# An antibody against a Duncaniella DUF2750 protein

The binder covers a largely helical surface on a DUF2750 domain-containing protein from Duncaniella. Acidic and nonpolar side chains mingle there, bordered by loops and a short stretch of strand. Every structure and binding change described here is a model's prediction rather than an experimental observation.

Target: MKLTDKEISALLDKSAEVRYRYSIKRIADAYCLWTIISSDGSYCLIVGNGCQMLPIWPFKEYVEIYLCGKTVGFDVVSIDLNKFENEVINIICDNNFPISVFPVSDEDTGKIVDLDTFVKDLSVDLENYR

Starting antibody Fv: VH: DVQLVESGGGLVQPGGSRKLSCSASGFTFSNYYMHWVRQAPEKGLEWVAYIAPVLGNKYYADTVKGRFTISRDDPKNTLFLQMTSLRSEDTAMYYCVRVKFGKKSPESIFWGQGTTLTVSS VL: DIVMTQATSSVPVTPGESVSISCRSSKSVDGLLLDHPLYWFLQRPGQSPQLLIYRASNRASGVPDRFSGSGSGTAFTLTISRLEAEDVGVYYCMQSYLFQYTFGAGTKLELK

Co-folded model of the target and the binder:
Amino acid sequence: MKLTDKEISALLDKSAEVRYRYSIKRIADAYCLWTIISSDGSYCLIVGNGCQMLPIWPFKEYVEIYLCGKTVGFDVVSIDLNKFENEVINIICDNNFPISVFPVSDEDTGKIVDLDTFVKDLSVDLENYR
Amino acid sequence: DVQLVESGGGLVQPGGSRKLSCSASGFTFSNYYMHWVRQAPEKGLEWVAYIAPVLGNKYYADTVKGRFTISRDDPKNTLFLQMTSLRSEDTAMYYCVRVKFGKKSPESIFWGQGTTLTVSS
Amino acid sequence: DIVMTQATSSVPVTPGESVSISCRSSKSVDGLLLDHPLYWFLQRPGQSPQLLIYRASNRASGVPDRFSGSGSGTAFTLTISRLEAEDVGVYYCMQSYLFQYTFGAGTKLELK
């Protein structure tokens, strides 16, 4: 579904915890998430508190807002949850990246969770669509 | 060669405290989820706790929650289980277990040798 | 909590035969993201458990091809073809659905 400018603005002002819970619900509903890749196709990481993290977002519009004013060559991609499970989870596990859910700026990198927390929270909401 | 060697068991009175250790070698310890699993004498296996890598989030079985604390010292490649308010039903062989998630994980779970804790008057 | 049931506690066996061990869960353990989080372990007398099968049907490193796992949902089977004397011990199933870990009570294989 398309987002209105009013919906976008209201959510960007919410806490990292509110954005996290929103993201889990929307990712479960849409069965996909959004992230960024470099020109060579590798997943891009962001840095928070000295830790490299895999950023994810519930909608493309929020990724574009995060990237606004950044001059590096990023591509915004959607990852359906089958691809997440079969490919992205292995990359996370091999490198132990935390997941940054719904970052909005370099200063606000959203809620940071381990893979097990993210998968557990998402799986609970996915059960509602079985 | 992957090794997990538990220590610190022995005899403890009910209500007492004990800290178990697990010394790891042969792999990059800081990259792995680490677990404690126990086995009461002549009984089955029971999961006790795990600790995540990097962020260090901790999770416990209901039977030990509030009494046991899992921790890790990544520079020393050591996992710990601090146990308090011990009960006779905590008597068991305690195993340190390395866990890796993922669909293609043929060495996804590796068990240590175990250390015996006996809680008896 | 998900209860894992191994209905048979002991099976007398003879080398060379085929044996199947059953494991049932109280609810489906087919995850939507990490499907088939079902594992089999062998604990030989006096030893720690050893991983045999991960994610219901995949053999762990170094496990002979006489071991195979199958099943999904609530019902799982470990099959040992051409059983060898060294295969005696206690076989445990374990589930890790939603990162909650529970074991079956075990099935002991012992020589006749």

Residues are numbered sequentially along each chain. H: and L: mark the binder's heavy and light chains, and unprefixed residues belong to the target.

## The loops around Asp114 and Asp116

Round 1 makes H:A52S and L:S28L, and predicted binding is stronger. In CDR-H2, H:Ala52 only grazes Asp114, whereas serine packs against it and adds a hydrogen bond, a natural role for a small hydroxyl beside a carboxylate. In CDR-L1, L:Leu28 brushes Arg130, where serine had no steady contact. The new bond plausibly helps, though the changes are not separated. Both enter the running best.

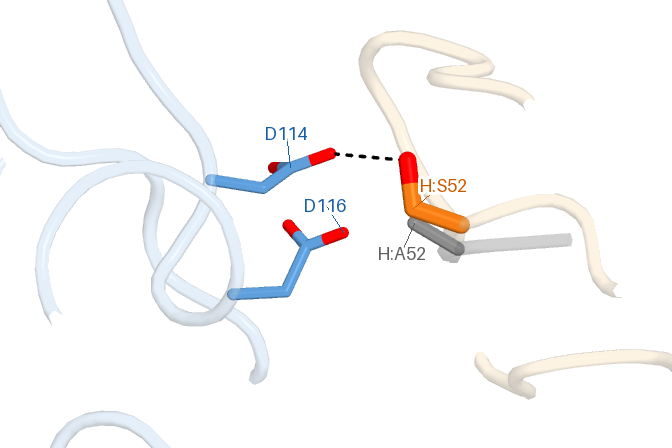
H:A52S is shown near Asp114 and Asp116, with the old side chain gray, the new one orange and target residues blue. Each close-up shows one of several predicted models, with close polar atoms joined by dashes; the text goes by what most predictions agree on, which may be fewer bonds.

Round 2 combines H:S52G, L:L28E, L:Y97M and L:F99Y, and predicted affinity falls sharply. The model cannot place this variant reliably, so only the old contacts offer clues. Glycine removes the hydroxyl that bonds to Asp114, and methionine removes the one L:Tyr97 offers Glu127. Tyrosine adds a polar group where L:Phe99 of CDR-L3 rests on Leu115, Asp116 and Val119.

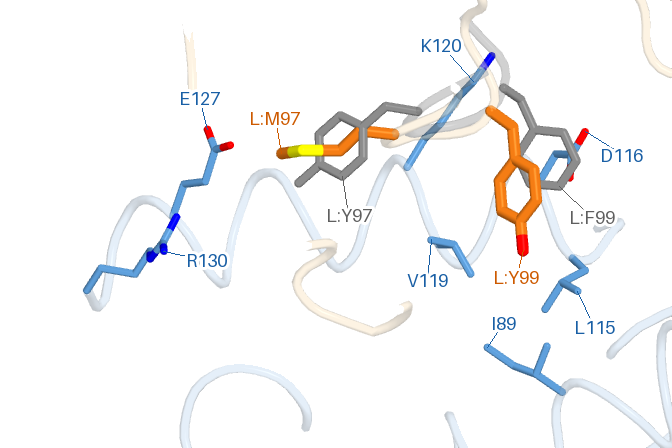
L:F99Y and L:Y97M are shown with target residues including Leu115, Asp116, Val119 and Glu127.

With H:Y33R and H:N57L, round 3 is predicted to bind far more weakly. Again, no dependable pose emerges. In the running best, H:Tyr33 of CDR-H1 lies against Asp116, and H:Asn57 hydrogen-bonds to Thr117. Arginine's charge might seem suited to an aspartate, but it lacks the ring, and leucine's side chain cannot hydrogen-bond.

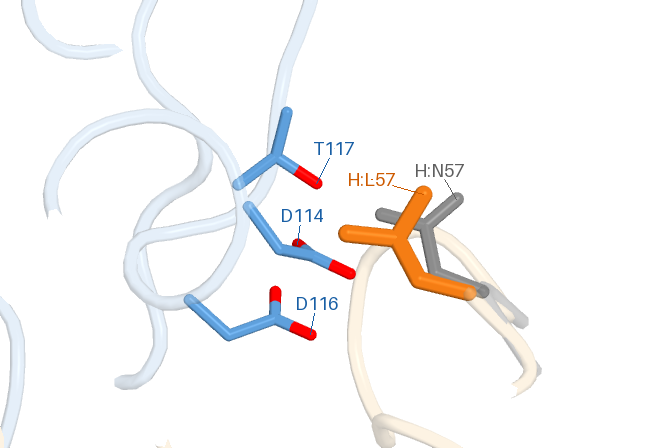
H:N57L is shown near Asp114, Asp116 and Thr117, with the variant laid onto the earlier pose.

Round 4 pairs H:L55S with L:F99Y and is predicted to be severely damaging. The pose is again uncertain. H:Leu55 normally covers Ile112, Val113 and Asp114, a surface serine is probably too small and polar to match. L:F99Y recurs from round 2, making it a suspect too, but it is never tested alone.

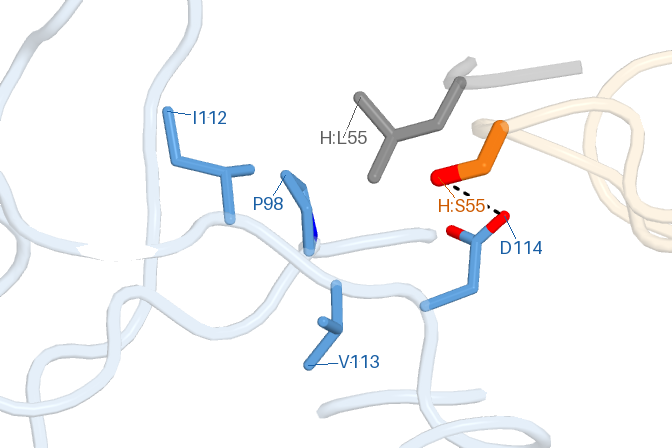
H:L55S is shown beside Pro98, Ile112, Val113 and Asp114.

## The helical face and its rim

Round 5 introduces H:N57T, H:F101L, H:S105H and L:L32P, and predicted affinity rises. L:Pro32 packs against Ser123, Leu126 and Glu127 as well as Arg130, leucine's one partner. In CDR-H3, H:Leu101 settles on Leu115 and Asp116, whereas phenylalanine merely skimmed Cys93. H:Thr57 bonds to Asp114 instead of Thr117, and H:His105 gives up serine's bond to Asp94. Broader packing may outweigh that loss, though no single change can take credit. All four are carried forward.

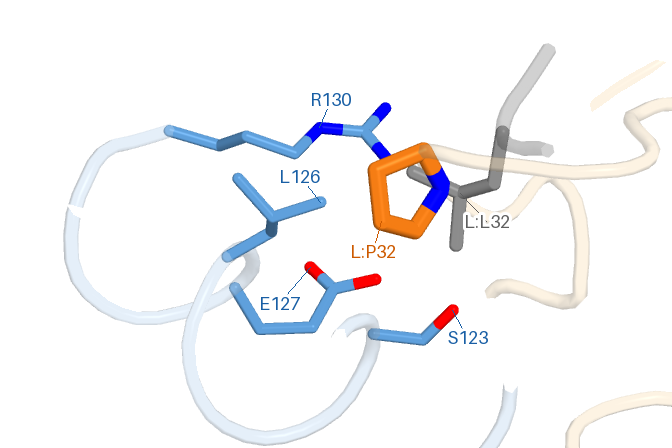
L:L32P is shown with Ser123, Leu126, Glu127 and Arg130.

In round 6, H:Y59H and L:D35K are together predicted to be advantageous. L:Asp35 puts a negative charge close to Glu85. Lysine replaces that repulsion with a salt bridge, and there is now a backbone hydrogen bond too. H:His59 loses tyrosine's bond to Thr117 and only brushes Asp116, so the charge reversal is the likelier explanation. Both changes join the running best.

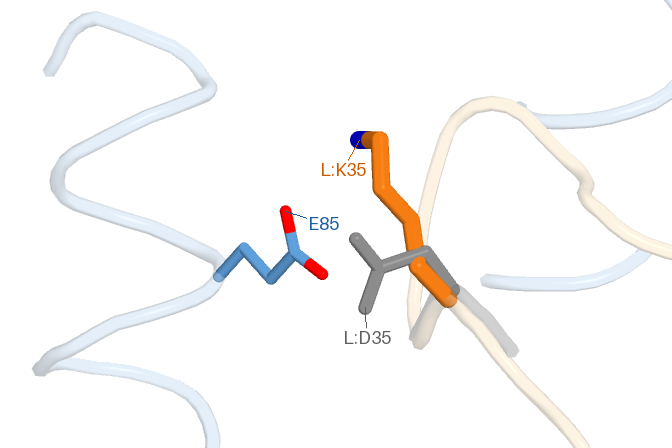
L:D35K is shown beside Glu85.

Round 7 brings H:S30Y, H:Y33A, H:K103I and L:L28D, and predicted binding is much weaker. H:Tyr33 now both packs on Asp116 and hydrogen-bonds to its side chain and backbone, and alanine loses all of this. H:Ile103 reaches Ile89 and Asn90 but forfeits lysine's salt bridge to Glu85 and bond to Asn86. H:Tyr30 finds no steady partner. A new salt bridge from L:Asp28 to Arg130 apparently cannot compensate.

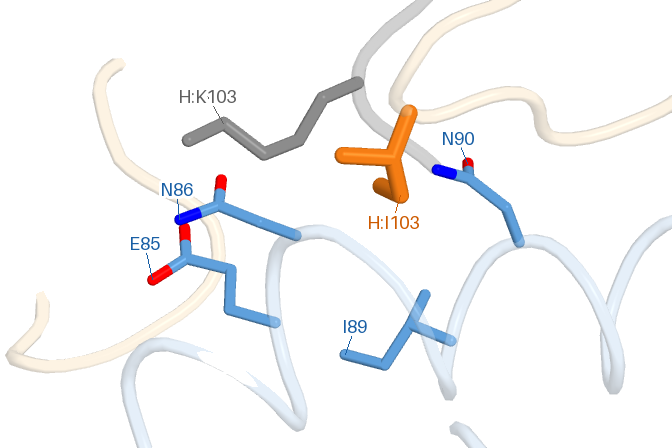
H:K103I is shown with Glu85, Asn86, Ile89 and Asn90.

After L:R55E and L:L98A in round 8, predicted affinity decreases. Neither residue at L:55, in CDR-L2, steadily touches the target. L:Ala98 trades leucine's packing on Lys120 for a backbone hydrogen bond, while H:Lys100, H:Leu101 and L:Pro32 each lose some packing. A looser fit could be responsible, as could adding negative charge to a binder facing an acidic surface.

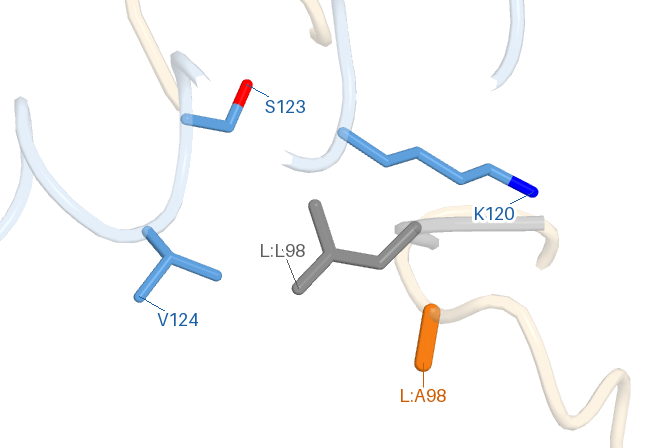
L:L98A is shown near Lys120, Ser123 and Val124.

## Around Asn96 and Glu85

Round 9 tries H:P53S and L:D30N, which are predicted to be tolerated, with little net effect. Serine hydrogen-bonds to Asn96, which proline only grazed, while L:Asn30 loses the backbone bond to Arg130. Gain and loss may cancel, and the running best stands.

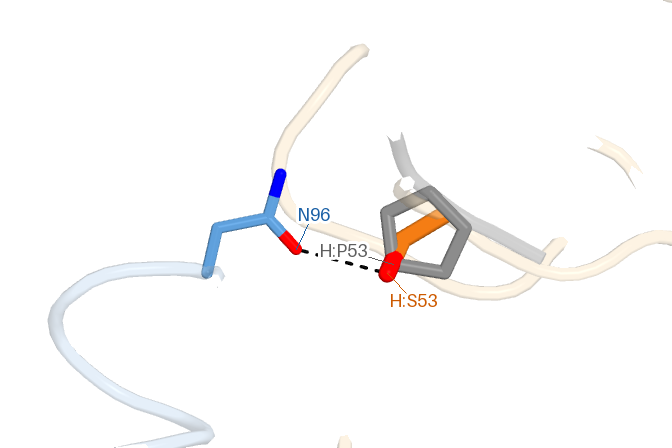
H:P53S is shown beside Asn96.

Round 10 makes H:T57N and L:K35R, leaving predicted affinity about the same. Asparagine bonds to Asp114 as threonine does. L:Arg35 keeps the backbone bond to Glu85 but not the salt bridge, which suggests that escaping aspartate's repulsion matters more than forming that particular pair. Neither change is kept.

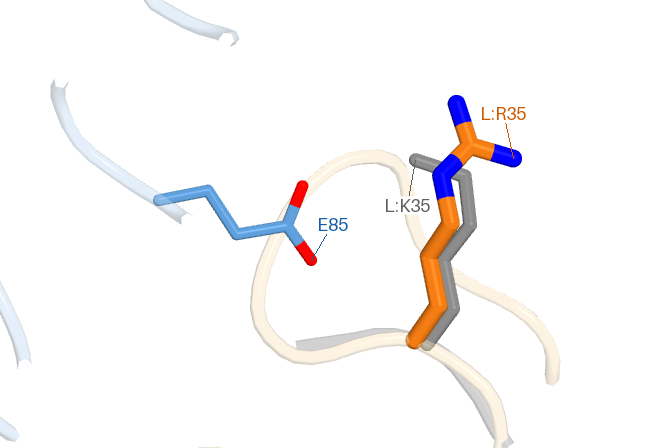
L:K35R is shown beside Glu85.

## The CDR-H1 and CDR-L1 surfaces and their neighbors

Round 11 combines H:Y33W, H:G102N, L:L28F and L:L33T, and the variant is predicted to bind much more weakly. The pose shifts. Tryptophan packs on Asp114 and Asp116 but makes neither of tyrosine's hydrogen bonds. L:Leu33 nestles among Val119, Leu122 and Leu126, whereas the smaller, more polar threonine leaves this patch and just brushes Glu85. L:Phe28 has no steady contact, and a bond from H:Asn102 to Asp94 seems too little to offset the losses.

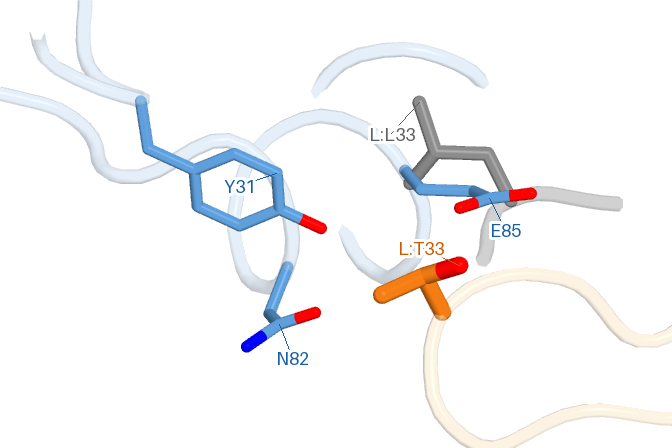
L:L33T is shown near Tyr31, Asn82 and Glu85, with the old binder laid onto the new pose.

With H:V54A and H:K103R in round 12, predicted binding is essentially unchanged. Arginine reproduces lysine's contacts with Glu85 and Asn86, as a long, positive side chain reasonably might. H:Ala54 still packs on Pro98 and swaps packing on Asn96 for a backbone bond. Elsewhere, H:Lys100 gains a salt bridge to Asp94 while L:Lys35 loses its own to Glu85. The running best stays.

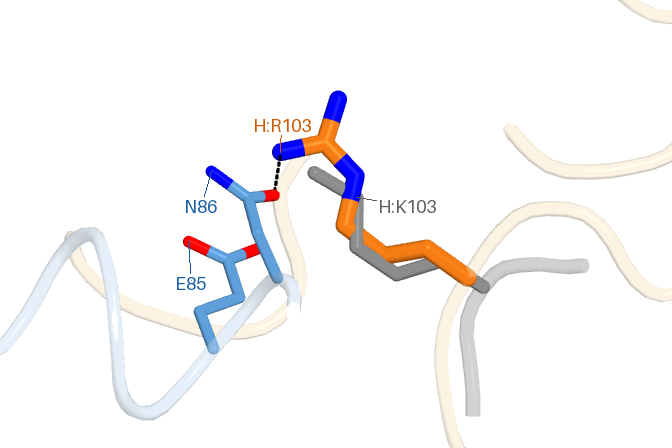
H:K103R is shown with Glu85 and Asn86.

Round 13 pairs H:Y33L with L:L34F, and predicted affinity decreases steeply. L:Phe34 keeps leucine's packing on Ile89 and Val119 and its backbone bond to Glu85, although the neighboring L:Lys35 salt bridge disappears. H:Leu33 scarcely reaches Asp116. Losing tyrosine's ring and hydroxyl is the likelier cause, consistent with rounds 3, 7 and 11.

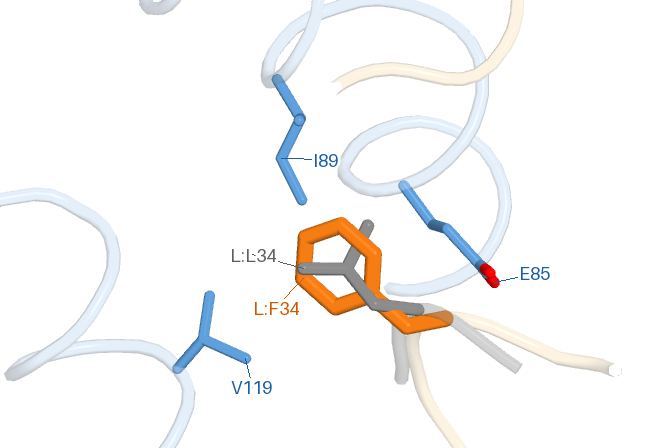
L:L34F is shown with Glu85, Ile89 and Val119.

Round 14 makes H:V54P, H:T57H, L:G31S and L:L98K, and predicted binding is far weaker. H:Pro54 keeps valine's contacts, H:His57 bonds to Thr117 instead of Asp114, and L:Ser31 remains peripheral. L:Lys98 leaves Lys120 for Ser123 and a salt bridge with Glu127. Meanwhile, H:Tyr33 loses its bond to the Asp116 side chain, and H:Leu101 its packing on Leu115. These indirect losses may contribute, but the contacts do not fully explain so large a drop.

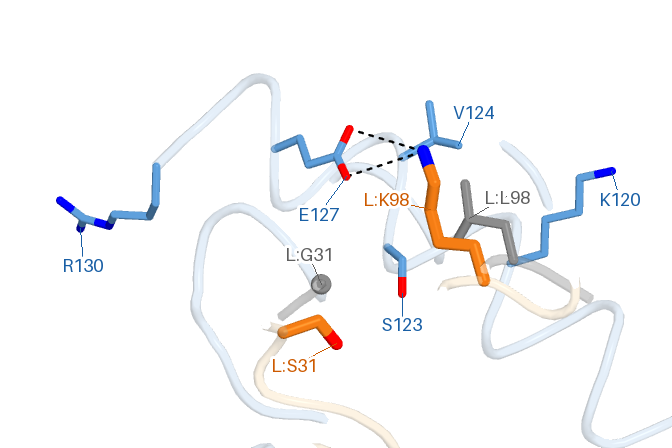
L:L98K and L:G31S are shown with Lys120, Ser123, Val124, Glu127 and Arg130.

## The whole interface

The best design is the one from round 6, carrying H:A52S, H:N57T, H:Y59H, H:F101L, H:S105H, L:S28L, L:L32P and L:D35K. It is predicted to bind far more tightly than the starting antibody, with a confidently modelled interface.

Final design: VH: DVQLVESGGGLVQPGGSRKLSCSASGFTFSNYYMHWVRQAPEKGLEWVAYISPVLGTKHYADTVKGRFTISRDDPKNTLFLQMTSLRSEDTAMYYCVRVKLGKKHPESIFWGQGTTLTVSS VL: DIVMTQATSSVPVTPGESVSISCRSSKLVDGPLLKHPLYWFLQRPGQSPQLLIYRASNRASGVPDRFSGSGSGTAFTLTISRLEAEDVGVYYCMQSYLFQYTFGAGTKLELK

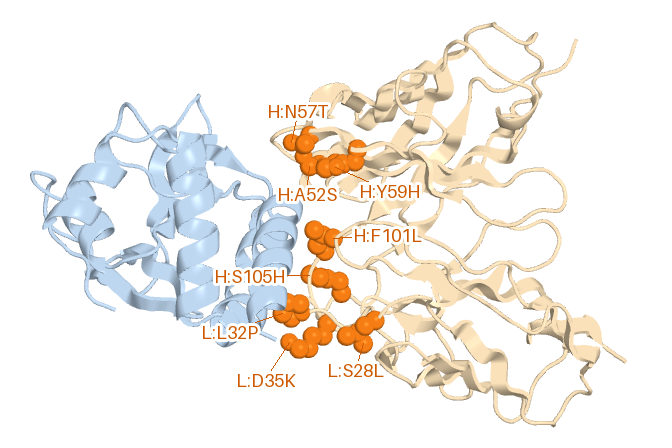
The final complex shows the target in pale blue, the binder in pale orange and side chains that differ from the start as orange spheres.

The predictions favor hydrogen-bond donors around Asp114 and Asp116: tyrosine at H:33 and H:50, serine at H:52, and threonine or asparagine at H:57. Near Glu85, they favor lysine or arginine at H:103 and L:35. Nonpolar side chains carry the packing, with H:Leu55 on the strand and H:Leu101, L:Pro32, L:Leu33, L:Leu34, L:Leu98 and L:Phe99 across the helices. H:53 and H:54 appear more forgiving.

Because the changes always come in groups, each preference is an inference. The predictions argue against replacing H:Tyr33, placing an acid beside Glu85, or making H:Leu55, L:Leu33, L:Leu98 or L:Phe99 smaller or more polar. A new salt bridge at the rim does not appear to repay lost contacts at the center.